# Design review: a minibinder against a Knr4/Smi1-like protein

A loop tyrosine was the landmark of the site on this target, the Knr4/Smi1-like domain-containing protein from Microlunatus parietis. It belonged to a hydrophobic patch bordered mostly by acidic side chains. All structures and outcomes here were computed, and none was measured by experiment.

Target sequence: MLEVDAREPASELQIAEVESALGFQLPEAYRSWLKATNGAEVPQDTPVPGTEGNGLFSEFEPVERLPMVRAYEGSDVIPRDYVAVNIGDGGAVAIKVRGDDIGSVWWADFDQAELLGIADGSSQEIMRRLADNWDEFLALDFED

Starting binder, 64 residues: SKREDRKIVYSLFIELWELKKKYGFSKEELREKKEKMIETLKELGVDVNLETFEKRADRIIDLP

The binder's first helix laid Y10 and F13 against that tyrosine, target Y72, while its basic N-terminal end faced target D89, D111 and E114. Helix 3 met target M68, E73 and D76. Each trial made two swaps in the parent sequence, meaning the best binder up to that point, and was judged against it.

Trial 1. Predicted binding deteriorated after K2N/Y10I. In helix 1, N2 lost the lysine's salt bridge to target E114. I10 still lay against target Y72 and I87, but it no longer reached M68 and had no hydroxyl to offer E61. Either loss could have mattered, and the starting design was kept.

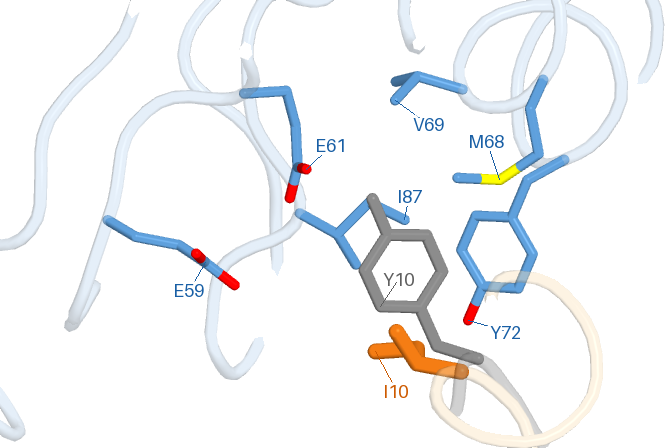
Y10I near target E61, M68, Y72 and I87, with the old side chain gray, the new one orange and target residues blue. Only one of the repeated predictions is pictured each time, with dashes for its possible hydrogen bonds; the description keeps to bonds found in a majority of the models.

Trial 2. The F13M/E18D variant was predicted to bind more readily than the parent sequence. M13, in helix 1, kept the contact with target Y72, while the shorter D18 gave up a salt bridge and only grazed target R65. Flexible methionine may have fitted the tyrosine better, but the contacts did not explain the gain. Both swaps were carried forward.

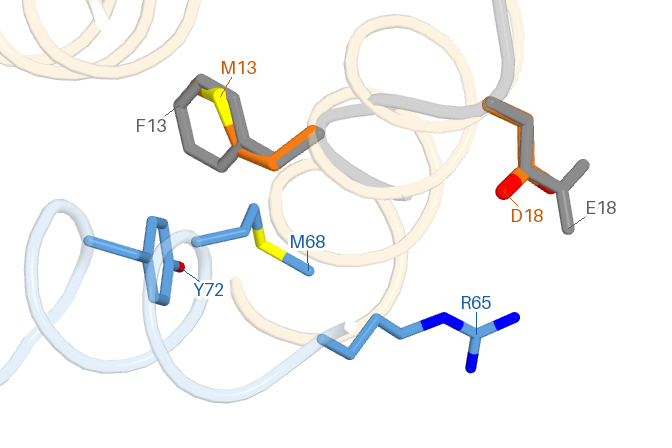
F13M/E18D beside target R65, M68 and Y72.

Trial 3. When modeled, K7R/R59I appeared to enhance binding. R7 preserved the salt bridge to target D89. In helix 3, I59 surrendered the arginine's bonds to target D76 and the A71 backbone. Meanwhile, binder R3 gained a hydrogen bond to the target D89 backbone, and binder R6 engaged target Y72 and F110, so helix 1 may have seated better. Both swaps joined the parent sequence.

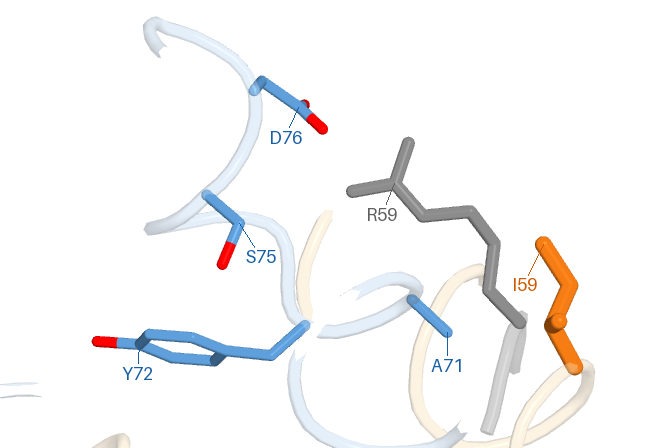
R59I beside target A71, Y72, S75 and D76.

Trial 4. The binder with Y10W/I14K was predicted to roughly match the parent sequence. Tryptophan lost the hydrogen bond to target E61 but still covered M68, V69, Y72 and I87, suggesting that a large ring could serve here. K14 turned a marginal helix 1 contact into a salt bridge with target E59, though close to the like charge of target R65. Neither swap was kept.

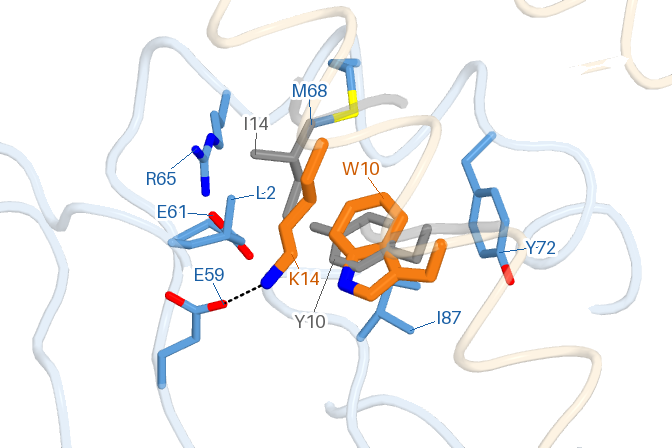
Y10W/I14K among target E59, E61, R65, M68, Y72 and I87.

Trial 5. Computed binding after R3G/I60L fell sharply. Binder R3 had hydrogen-bonded to target N54 and D89, rested on G90 and paired with D111. Glycine held none of these contacts and may also have loosened the helix. In helix 3, L60 kept target M68 but lost A71. The parent sequence stood.

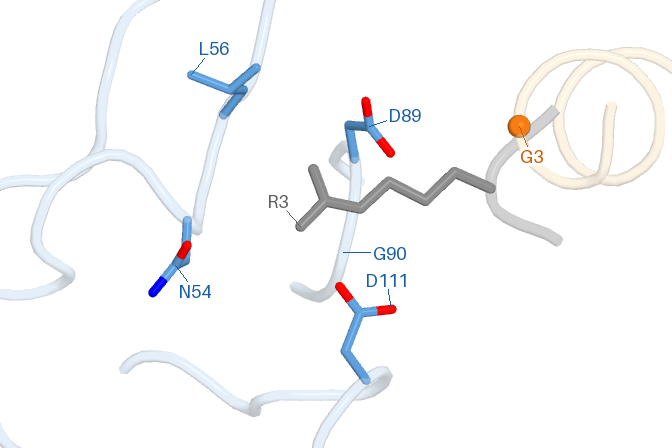
R3G near target N54, D89, G90 and D111.

Trial 6. The R7I/D18E variant was expected to bind far less readily than the parent sequence. Isoleucine could not replace the salt bridge from binder R7 to target D89. E18 paired with target R65, as D18 also did in the current parent sequence. The lost positive charge was therefore the likelier cause, although it was not tested alone.

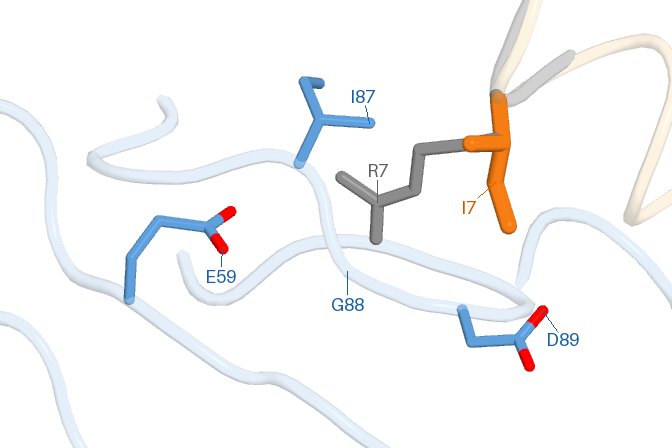
R7I near target E59, I87, G88 and D89.

Trial 7. In the model, K2Y/R56W severely impaired binding. Position 2 moved from target E114 to F110. W56, in helix 3, spread across target A71, Y72, E73 and D76, but lacked the arginine's salt bridge to D76 and hydrogen bond to the A71 backbone. Binder R6 also lost its salt bridges. Broader packing apparently did not repay these polar losses.

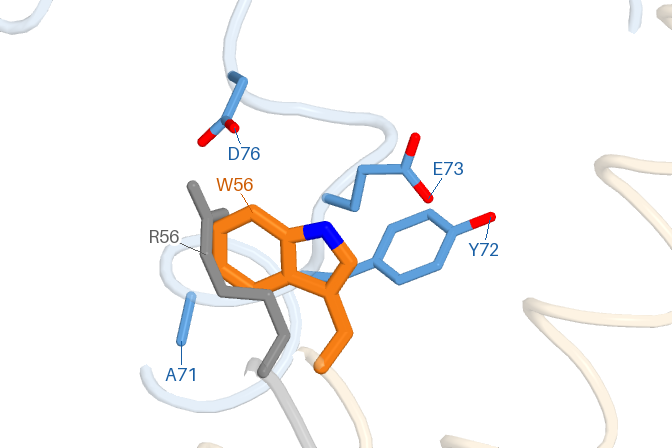
R56W against target A71, Y72, E73 and D76.

Trial 8. The binder with R3N/Y10T fell far short of the parent sequence in predicted binding. It could not be placed reliably on the target, so its contacts were unknown. The swaps removed both the arginine that had reached target D111 and the ring that had covered the hydrophobic patch, plausibly leaving helix 1 poorly anchored.

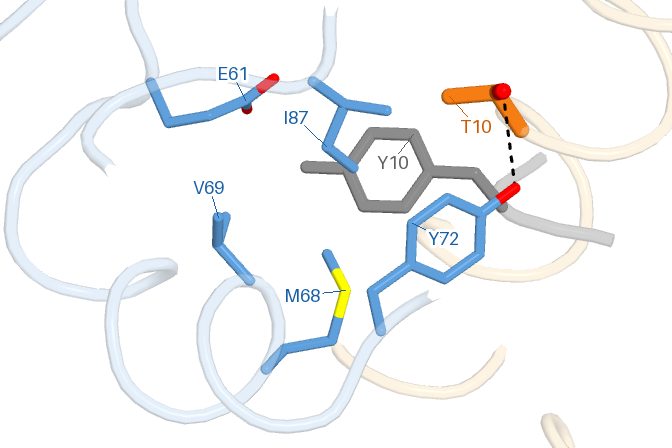
Y10T with target E61, M68, V69, Y72 and I87.

Trial 9. Predicted binding after R6D/L63I remained comparable. D6 only brushed target Y72 and lost the arginine's contacts with F110, D111 and E114. In the binder's terminal loop, I63 sat on target P67 as leucine had. Tolerance of a charge reversal beside acidic residues suggested that the R6 salt bridges contributed little. The parent sequence was retained.

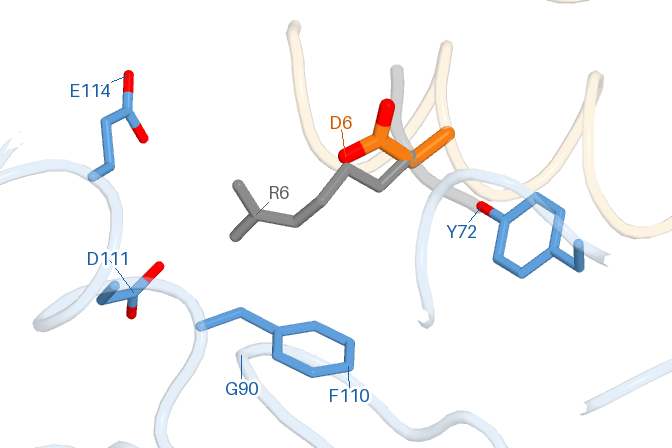
R6D near target Y72, F110, D111 and E114.

Trial 10. The I14V/R56K variant was computed to bind less readily than the parent sequence. V14 picked up target M68. K56 still paired with target D76, but left E73 and moved its hydrogen bond from the A71 backbone to that of Y72. Binder R6 and Y10 also lost contacts. Charge alone may not have sufficed at position 56.

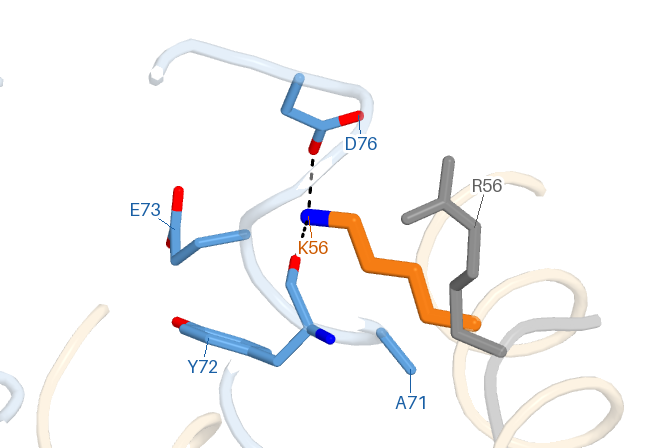
R56K beside target A71, Y72, E73 and D76.

Trial 11. Modeling M13F/K33L indicated weaker binding. F13 added target M68 to the existing Y72 contact, while position 33, in helix 2, had no lasting contact before or after. Binder K22 came near the like charge of target R65. The result agreed with trial 2 in favoring methionine, but an effect of L33 on the fold could not be excluded.

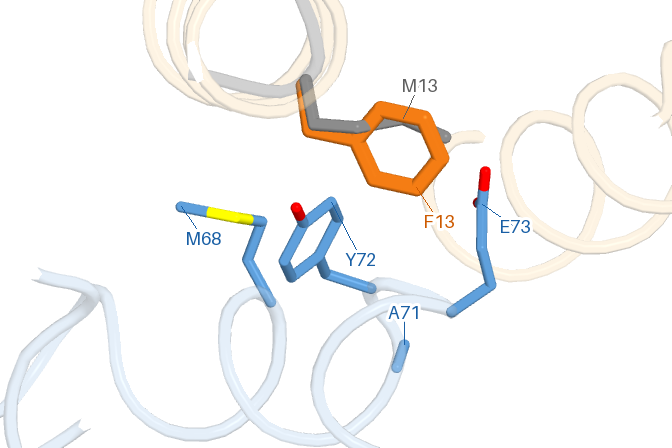
M13F near target M68, A71, Y72 and E73.

Trial 12. The binder with R6H/M13V was predicted to underperform the parent sequence by a wide margin. H6 traded salt bridges with target D111 and E114 for packing against Y72 and I87, and V13 touched target M68 and Y72. Since trial 9 had tolerated losing those bridges, suspicion fell on the histidine's placement or on valine, whose branched side chain suits helices poorly.

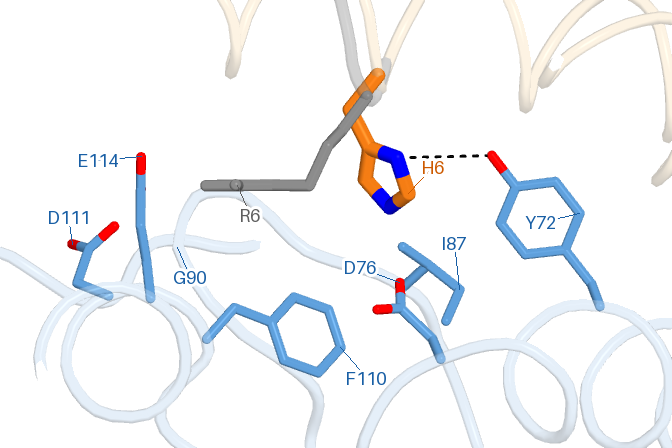
R6H among target Y72, I87, F110, D111 and E114.

Trial 13. Modeled binding after K2H/Y10H deteriorated greatly. H2 stayed on target E114 and added a hydrogen bond. H10 preserved the bond to target E61 and the contact with I87, but lost M68, V69 and Y72. Read alongside trial 4, this suggested that hydrophobic coverage mattered more at position 10 than the hydrogen bond.

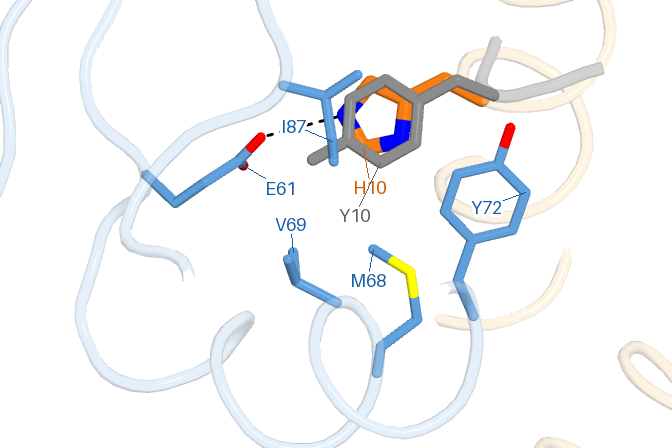
Y10H with target E61, M68, V69, Y72 and I87.

Trial 14. The M13Y/F53S variant was predicted to bind much less readily, and no dependable binding geometry emerged. In the parent sequence, M13 had rested on target Y72, while F53, in helix 3, scarcely met target E73. Tyrosine might have crowded the interface, or serine might have weakened the binder's core, but there were no contacts to decide between them.

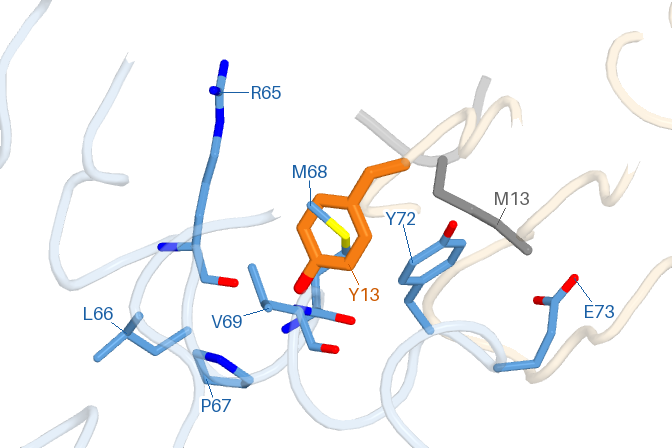
M13Y, with the variant overlaid on the parent sequence's pose, near target R65, M68, Y72 and E73.

Trial 15. As modeled, K2N/I60N appeared to impair binding. N2 remained against target E114 and hydrogen-bonded to it, unlike in trial 1. N60 made only glancing contact with target M68 and A71, where isoleucine had packed. A polar amide facing that nonpolar surface was the more plausible cost.

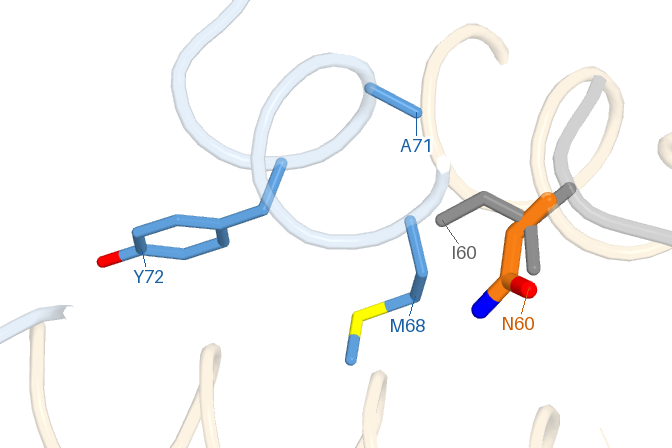
I60N beside target M68, A71 and Y72.

Trial 16. The binder with R3K/L63E trailed far behind the parent sequence in computed binding. K3 kept the salt bridge to target D111 but lost N54, D89 and G90, consistent with lysine lacking arginine's broad, flat hydrogen-bonding group. E63 let go of target P67. Both ends of the interface suffered, so neither swap could be blamed alone.

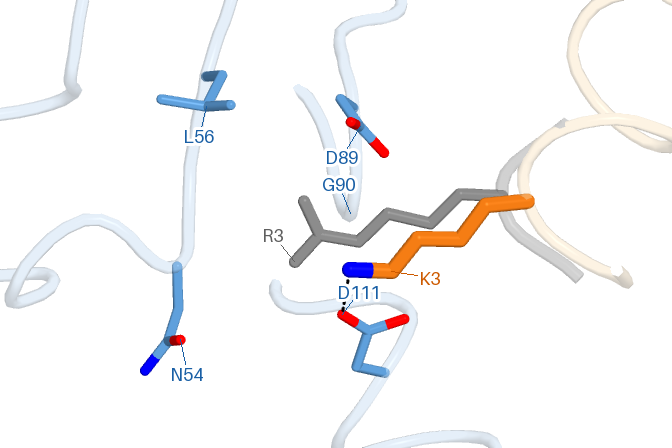
R3K near target N54, D89, G90 and D111.

Trial 17. Predicted binding after R3S/R56F dropped steeply. Of the arginine's network, S3 retained only a faint touch on target D89. F56 lay against target Y72 and E73 but could neither pair with D76 nor hydrogen-bond to A71. Removing two positive charges from opposite an acidic surface probably compounded the damage.

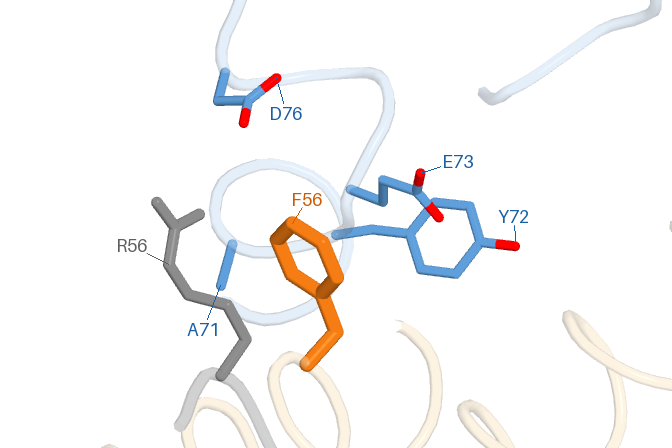
R56F against target A71, Y72, E73 and D76.

Trial 18. The M13F/L63R variant was expected to bind far less readily than the parent sequence. F13 again met target M68 and Y72, and R63 still touched target P67. Binder R56 lost target E73 and its hydrogen bond to A71. The larger drop than in trial 11, which shared M13F, cast suspicion on R63, although its own contact offered no explanation.

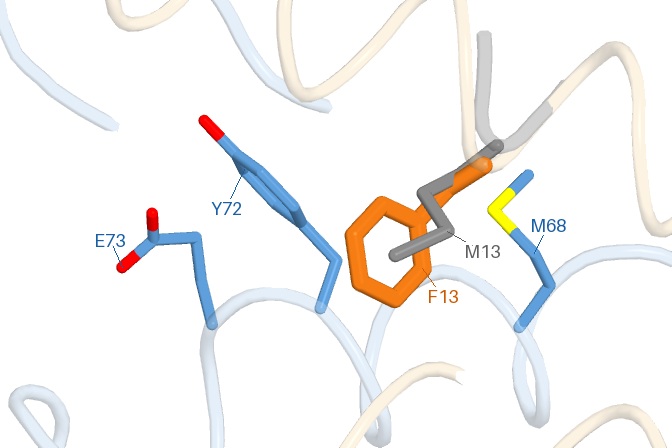
M13F beside target M68, Y72 and E73.

Trial 19. The model of R56Y/I60L pointed to weaker binding. Y56 lay along target Y72, E73 and D76, replacing the D76 salt bridge with a hydrogen bond, and L60 again lost target A71. That polar bond might explain why the decline was milder than in trials with tryptophan or phenylalanine at position 56, but the accompanying swaps differed.

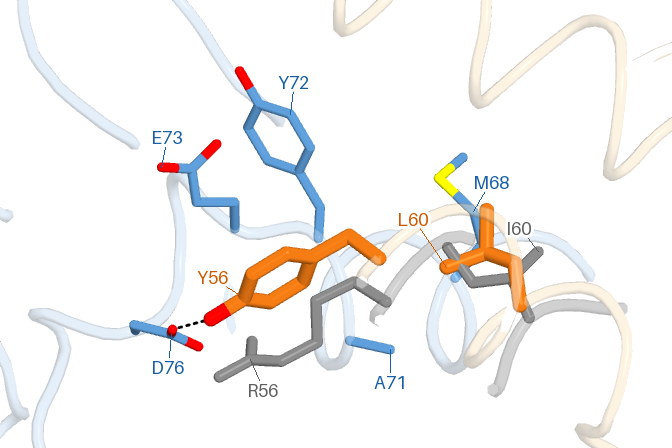
R56Y/I60L near target M68, A71, Y72, E73 and D76.

The best design overall came from trial 3 and carried K7R/F13M/E18D/R59I. It was predicted to bind far better than the starting design, with a confidently modeled interface.

Final binder: SKREDRRIVYSLMIELWDLKKKYGFSKEELREKKEKMIETLKELGVDVNLETFEKRADIIIDLP

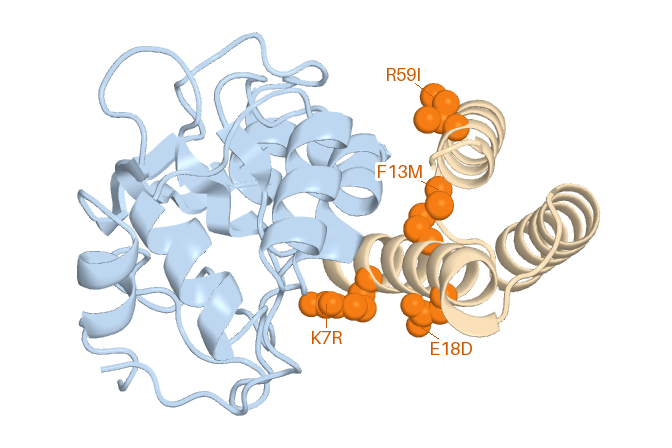
The whole final complex, with the target pale blue, the binder pale orange and the side chains changed from the start as orange spheres.

The predictions favored a hydrophobic center flanked by arginines, though every positional preference was inferred from paired swaps. Binder position 10 did best with a large aromatic, tyrosine or tryptophan, across target M68, V69, Y72 and I87. Methionine was preferred at position 13 against target Y72, isoleucine at 60 against target M68 and A71, and leucine or isoleucine at 63 against target P67. Binder W17 covered target R65 and M68 but was never varied.

Around that center, the models favored binder R3 for target N54, D89 and D111, binder R7 for target D89, and binder R56 for target A71, E73 and D76. The salt bridges from binder positions 6 and 59 appeared dispensable. The predictions argued against smaller side chains at position 10, aromatics or valine at 13, a polar residue at 60, a charge at 63, and every replacement tried for R3 or R56, even lysine.